# Fitting a helical minibinder to a DUF2007 domain-containing protein

A site that mixes exposed hydrocarbon with amides and charges poses a chemical problem. A binder must cover the nonpolar side chains while giving the polar ones partners to replace the water they lose. Our target, a DUF2007 domain-containing protein from Gammaproteobacteria, presents such a surface across a helix and an aromatic loop.

Target sequence: MKKVFTHQNSLIVGNARNLLQEQGIATELRNEFASSAMGETAPLETWPELWVGDADYARAREILNTALVAADAADWTCGSCGETNGGAFECCWHCEAPRPGA

Starting binder, with 92 residues and three helices: SEEEREFRREIQEIKDELRNLQERFRELKEEKREGKKGGEVKEKLRELYEELKELIKKLRKIMKKYPKLRGENSEIMQAAYNLMQIVRRHLQ

Every structure and binding effect described here is computed; nothing has been measured. Each variant is made from the best design so far, the incumbent, and compared with it. Mutations are always in the binder.

## 1. Y81K

Y81K lowers predicted affinity, so the starting design remains the incumbent. The helix 3 tyrosine rests against target G86, F89 and W93, whereas the lysine variant cannot be placed reliably on the target. A flexible, charged chain is probably a poor substitute for a flat ring on this aromatic patch.

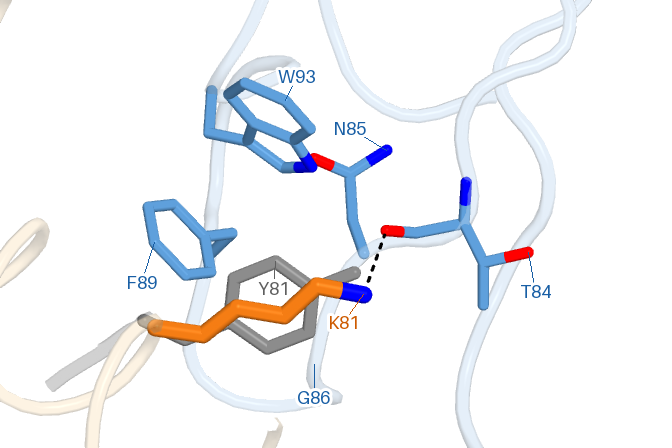
Y81K beside target G86, F89 and W93, with the old side chain gray, the new one orange and target residues blue. The close-ups each come from a single predicted structure, whose polar contacts are dashed; the text follows the consensus of the predictions, so the two can differ.

## 2. K15S+I86L

Predicted affinity is higher with K15S+I86L, and both mutations are kept. On helix 1, serine gives up the lysine's contact with target L11. On helix 3, leucine still meets target E22 and also reaches N18. Either removing a charge beside a hydrophobic residue or reshaping the packing could help, but this variant cannot separate them.

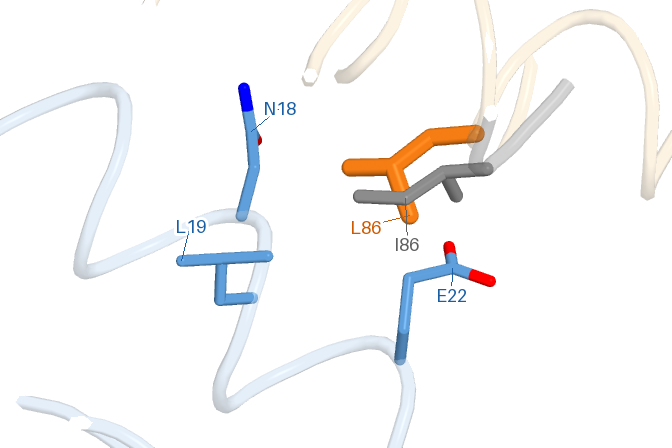
I86L beside target N18, L19 and E22.

## 3. I56L+E72D+E75D

I56L+E72D+E75D leaves predicted affinity about the same, and the incumbent stays. Leucine on helix 2 lies against target W93 as isoleucine does. On helix 3, neither acid at 72 holds a lasting contact, while the shorter D75 keeps target I12 but loses the hydrogen bond to H7. Elsewhere, binder R19 gains target L11, and binder A79 and N82 lose interactions with target N15.

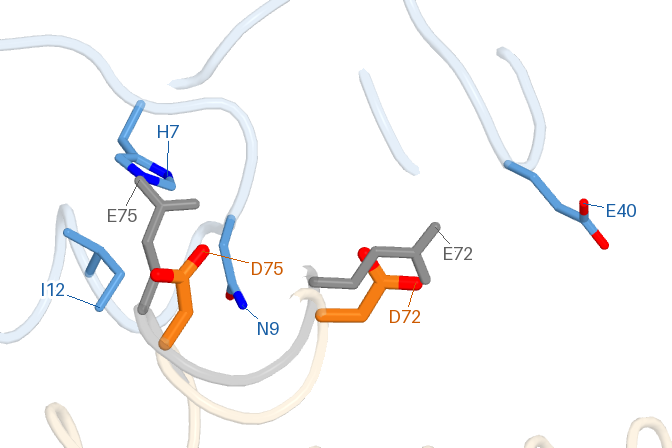
E75D and E72D with target H7, N9, I12 and E40.

## 4. F25W+Y81F+L86Y

With F25W+Y81F+L86Y, predicted affinity is lower and the variant is discarded. In the incumbent, binder F25 on helix 1 grazes target N18 and E22, binder L86 packs against that pair, and binder Y81 covers the aromatic patch. The variant has no dependable modelled arrangement. Larger rings at 25 and 86 might crowd one another, although the missing hydroxyl at 81 could also matter.

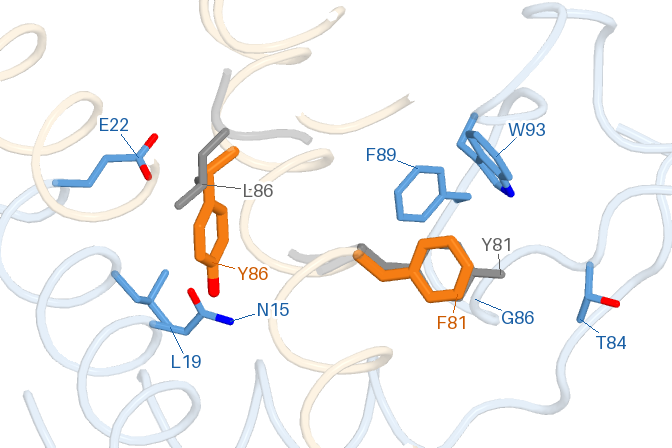
Y81F and L86Y with target N15, L19, E22, F89 and W93.

## 5. Y49H

Y49H raises predicted affinity and gives a new incumbent. The helix 2 tyrosine hydrogen-bonds to target E96, which the smaller histidine hardly reaches. Meanwhile, binder R88 gains packing and a backbone hydrogen bond with target W93, and binder R19 settles against target S10. Giving up one hydrogen bond may be worthwhile when other side chains can then fit better.

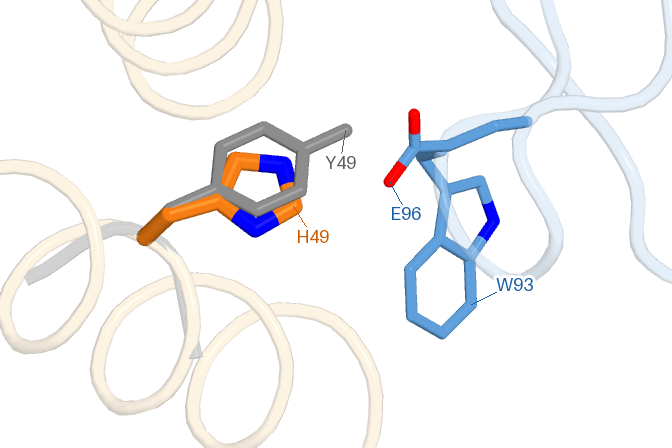
Y49H near target W93 and E96.

## 6. R26Q+M84W

The pair R26Q+M84W has higher predicted affinity and is carried forward. On helix 1, arginine holds a positive charge near target R17; neutral glutamine removes that pairing and hydrogen-bonds to target N18 and Q21. Binder K29 gains bonds to the same amides.

On helix 3, methionine touches target F89 and W93, and the broad tryptophan ring extends this coverage to C91, C92 and E96. Some packing is lost, including that of binder Y81 with target W93. Both mutations make chemical sense, and their shares are unresolved here.

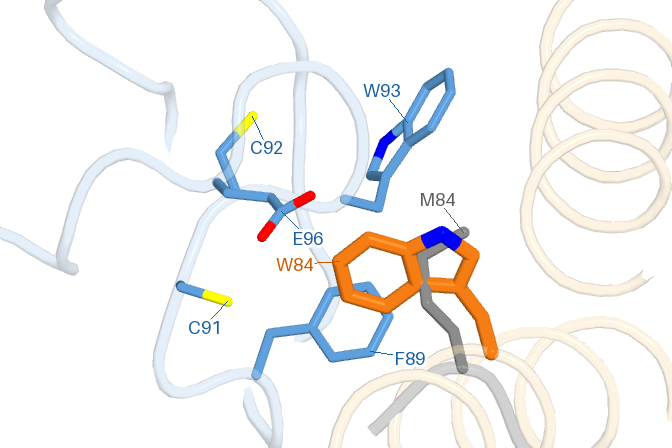
M84W against target F89, C91, C92, W93 and E96.

## 7. A79V

Predicted affinity is essentially unchanged by A79V, so the incumbent keeps alanine. Both side chains sit on helix 3 against target L11 and N15, and valine's extra methyl groups find no new partner. Other contacts are exchanged: binder R60, for example, trades packing with target T84 for a salt bridge to E83.

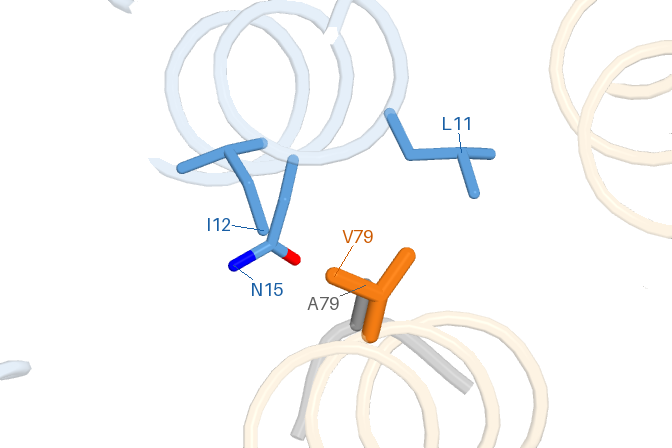
A79V beside target L11, I12 and N15.

## 8. Q78L+L83Y

Q78L+L83Y gives much lower predicted affinity and is dropped. These helix 3 positions keep their partners, with 78 against target A71 and 83 just brushing target N18. However, binder I76 and A79 lose their packing with target L11, and binder Q22 loses its bond to that residue's backbone. The new side chains may shift the binder off this leucine, though their own contacts do not explain so large a fall.

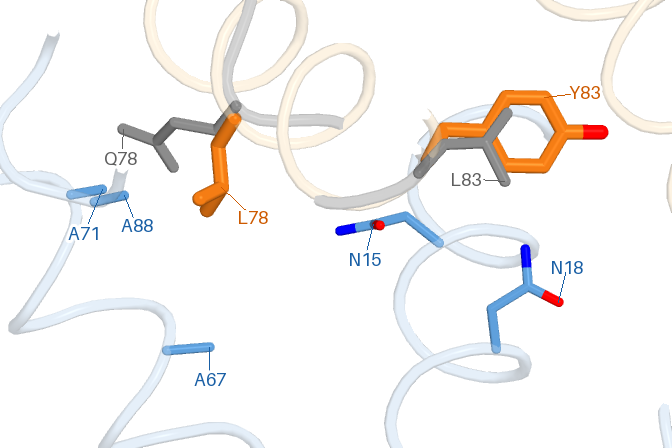
Q78L and L83Y with target N15, N18 and A71.

## 9. I76Y+R89A

Predicted affinity falls with I76Y+R89A, and neither helix 3 mutation is kept. Tyrosine meets target L11 as isoleucine does, while alanine removes a marginal contact with target E90. Target L11 also loses binder A79 and gains binder Q22. The ring may fit less snugly, or the arginine's charge may be useful near an acidic loop.

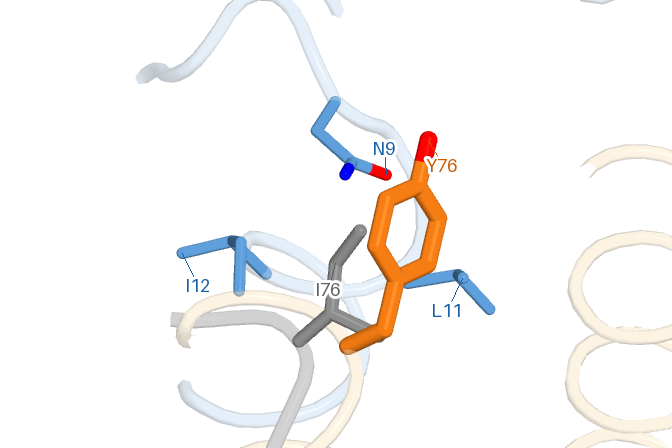
I76Y near target N9, L11 and I12.

## 10. Y81F+W84M

For Y81F+W84M, predicted affinity is lower, leaving the incumbent in place. Phenylalanine retains target G86 and F89 and adds N85 and W93. Methionine keeps target F89 and W93 but gives up C91, C92 and E96. Binder R88 loses its salt bridge to target E96 while gaining backbone hydrogen bonds. Reduced coverage at 84 is a plausible cause, consistent with variant 6, but the lost hydroxyl at 81 cannot be excluded.

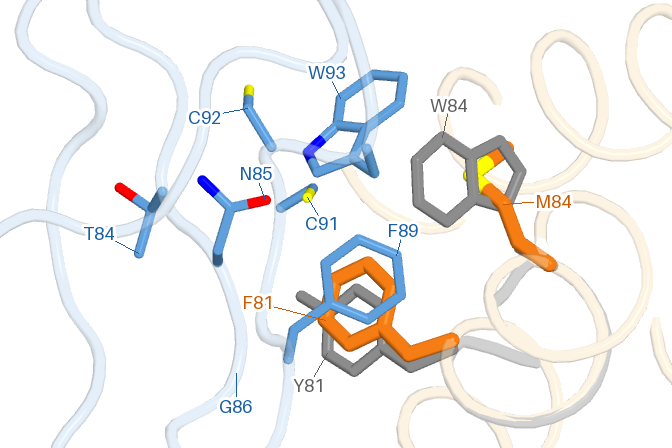
W84M and Y81F with target G86, F89, C91, C92 and W93.

## 11. Q85S+L86I

Q85S+L86I brings higher predicted affinity and becomes the incumbent. On helix 3, serine relinquishes glutamine's contact with target F89, and the restored isoleucine meets target N18 and E22 as leucine does. Binder R60 gains a salt bridge to target E83, and binder Y81 replaces it in bonding to the backbone of target T84. The benefit may therefore be indirect. Since opposite swaps at 86 have each accompanied an improvement, neither isomer is clearly preferred.

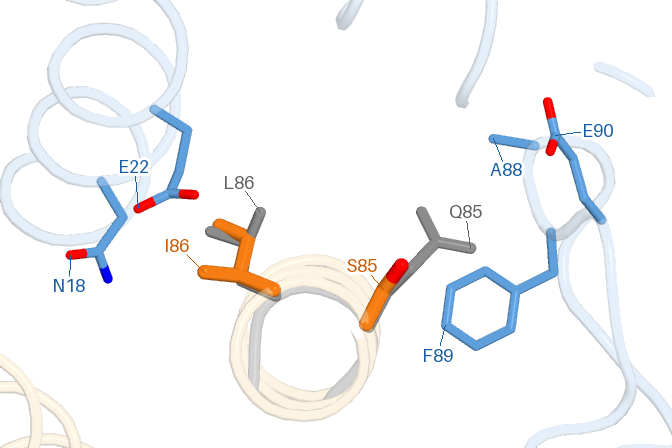
L86I and Q85S with target N18, E22 and F89.

## 12. E6R+I56M

Predicted affinity rises with E6R+I56M, and both are retained. Position 6 on helix 1 has no persistent target contact in either form, so any effect there may come through overall charge. Methionine keeps the helix 2 contact with target W93. Binder M77 now reaches target F89 and W93, and binder K64 pairs with target E83, although binder K53 and E75 lose contacts. An unbranched chain at 56 might let its neighbours settle around the tryptophan.

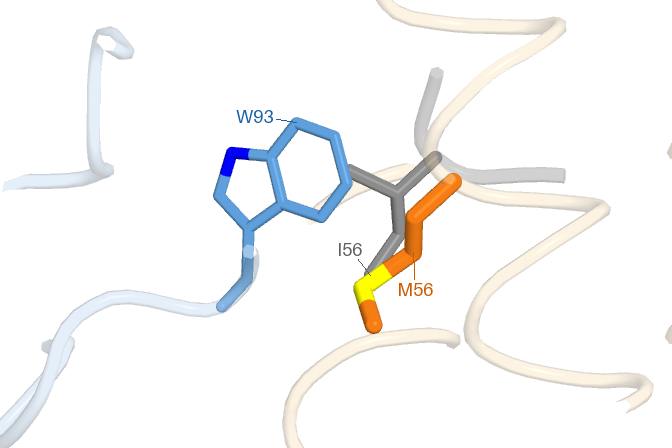
I56M against target W93.

## 13. Q26R

The reversion Q26R lowers predicted affinity, so glutamine stays. Glutamine lies against target R17 and hydrogen-bonds to N18 and Q21; arginine loses these interactions and again brings like charges together. This single mutation isolates what variant 6 could not: glutamine at 26 contributes in its own right, probably by pairing with amides while avoiding repulsion.

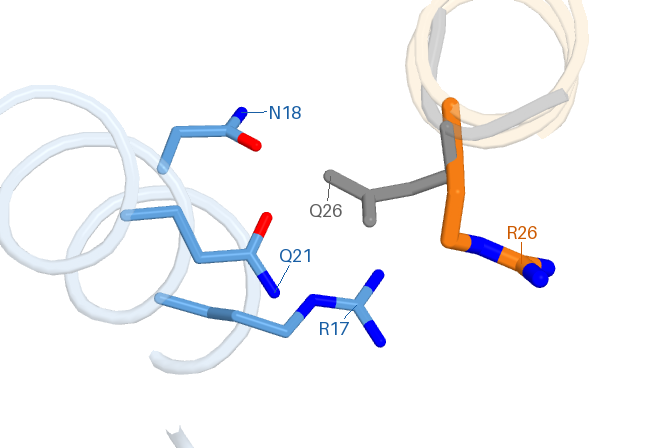
Q26R facing target R17, N18 and Q21.

## 14. F25Y+I86V

F25Y+I86V has lower predicted affinity and is set aside. Tyrosine turns a glancing contact into a hydrogen bond with target E22, but binder K29 loses its salt bridge to that acid. Valine, a carbon smaller than isoleucine, keeps target E22 and loses N18. The new bond may simply displace a more useful one, and thinner packing could add to the cost.

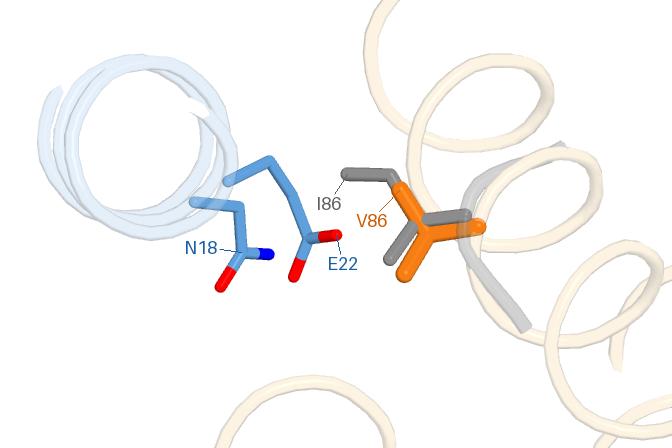
I86V beside target N18 and E22.

## 15. F25M+K29R

Little changes in predicted affinity with F25M+K29R, and the incumbent stands. On helix 1, methionine remains as peripheral as phenylalanine. Arginine preserves lysine's hydrogen bond to target Q21 and salt bridge to E22, adding a bond to N18 and packing with Q21. The shared positive charge may matter more than these additions.

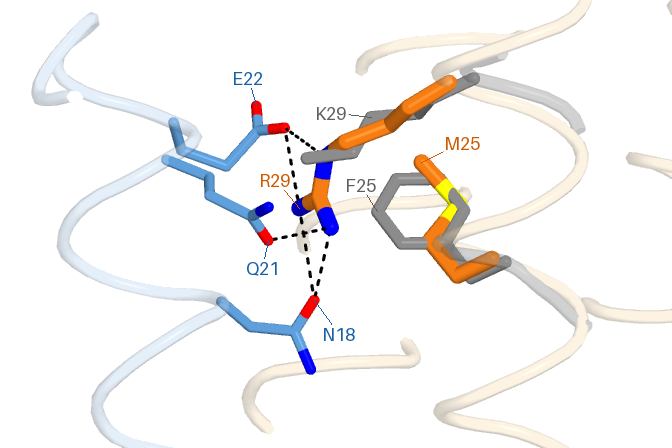
K29R and F25M with target N18, Q21 and E22.

## 16. M56Y+E75L

M56Y+E75L roughly matches the incumbent in predicted affinity and is not adopted. Tyrosine reaches target F89 as well as W93, and leucine packs against target I12, which glutamate only skims. However, binder M77 loses both aromatic partners, and binder K64 loses its salt bridge to target E83. The tyrosine may merely take over surface that is already covered.

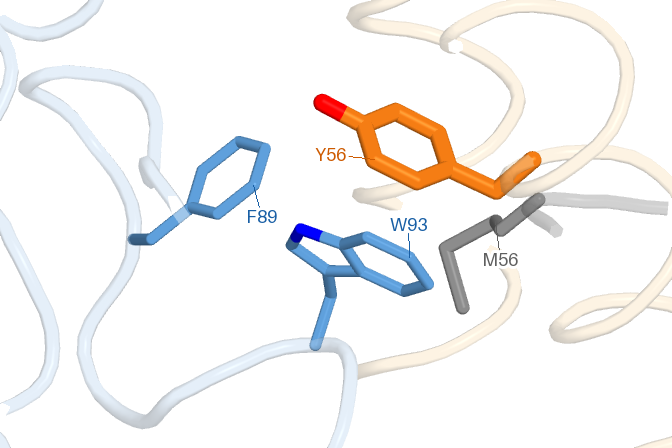
M56Y against target F89 and W93.

## 17. K64R+L83I

Predicted affinity is lower for K64R+L83I, so both are rejected. Either base on helix 2 forms the salt bridge to target E83, and either isomer at 83 scarcely meets target N18. Binder K53 even gains packing with target W93. The contacts do not explain this result.

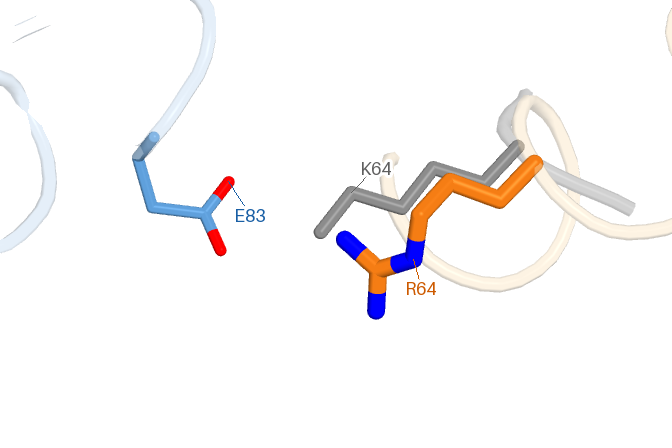
K64R beside target E83.

## 18. S15Q+Q78D+A79V

With S15Q+Q78D+A79V, predicted affinity is higher, and all three are kept. Serine hardly reaches target L11, whereas the longer glutamine packs against it and hydrogen-bonds to target N9. Aspartate at 78 exchanges packing with target F89 for faint contact with A71 and F89, and valine maintains alanine's contact with target N15. Because A79V alone is neutral in variant 7, glutamine's new contacts are an attractive explanation, though no variant isolates them.

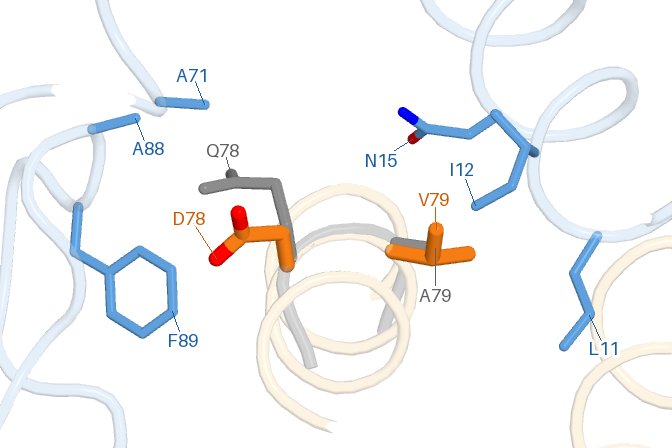
Q78D and A79V with target L11, N15, A71 and F89.

## What this target wants from a binder

Variant 18 is the best design overall, with far higher predicted affinity than the start and a confidently modelled interface. Its net mutations are E6R+K15Q+R26Q+Y49H+I56M+Q78D+A79V+M84W+Q85S.

Final sequence: SEEERRFRREIQEIQDELRNLQERFQELKEEKREGKKGGEVKEKLRELHEELKELMKKLRKIMKKYPKLRGENSEIMDVAYNLWSIVRRHLQ

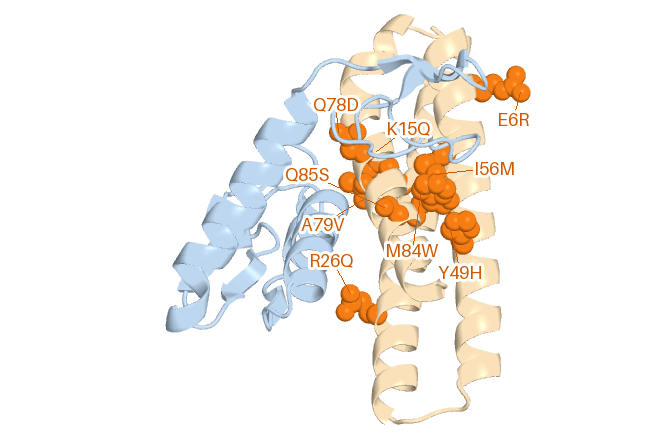
The final complex, with the target pale blue, the binder pale orange and side chains that differ from the start as orange spheres.

Along the target helix, the predictions favor nonpolar cover bordered by hydrogen bonds. Binder L18 and I76 pack against target L11, joined by binder Q15, R19 and Q22, whose long chains also carry polar tips. Further along, the best-supported choice is neutral glutamine at binder position 26, facing target R17, N18 and Q21. A positive residue at 29 and isoleucine or leucine at 86 suit the surface around target E22.

At the loop containing target F89 and W93, the predictions favor broad rings and flexible nonpolar chains: binder Y81 and W84, with M56 and M77 alongside. Binder K64 and R88 flank these with salt bridges to target E83 and E96, and histidine is preferred to tyrosine at binder position 49.

The clearest things to avoid are lysine in place of the ring at 81 and arginine at 26. With less certainty, because they come in combined mutations, the predictions also disfavor tyrosine at 76, 83 or 86, a return to methionine at 84, and changes that strip several binder residues from target L11. An added contact is best judged together with whatever its neighbours lose.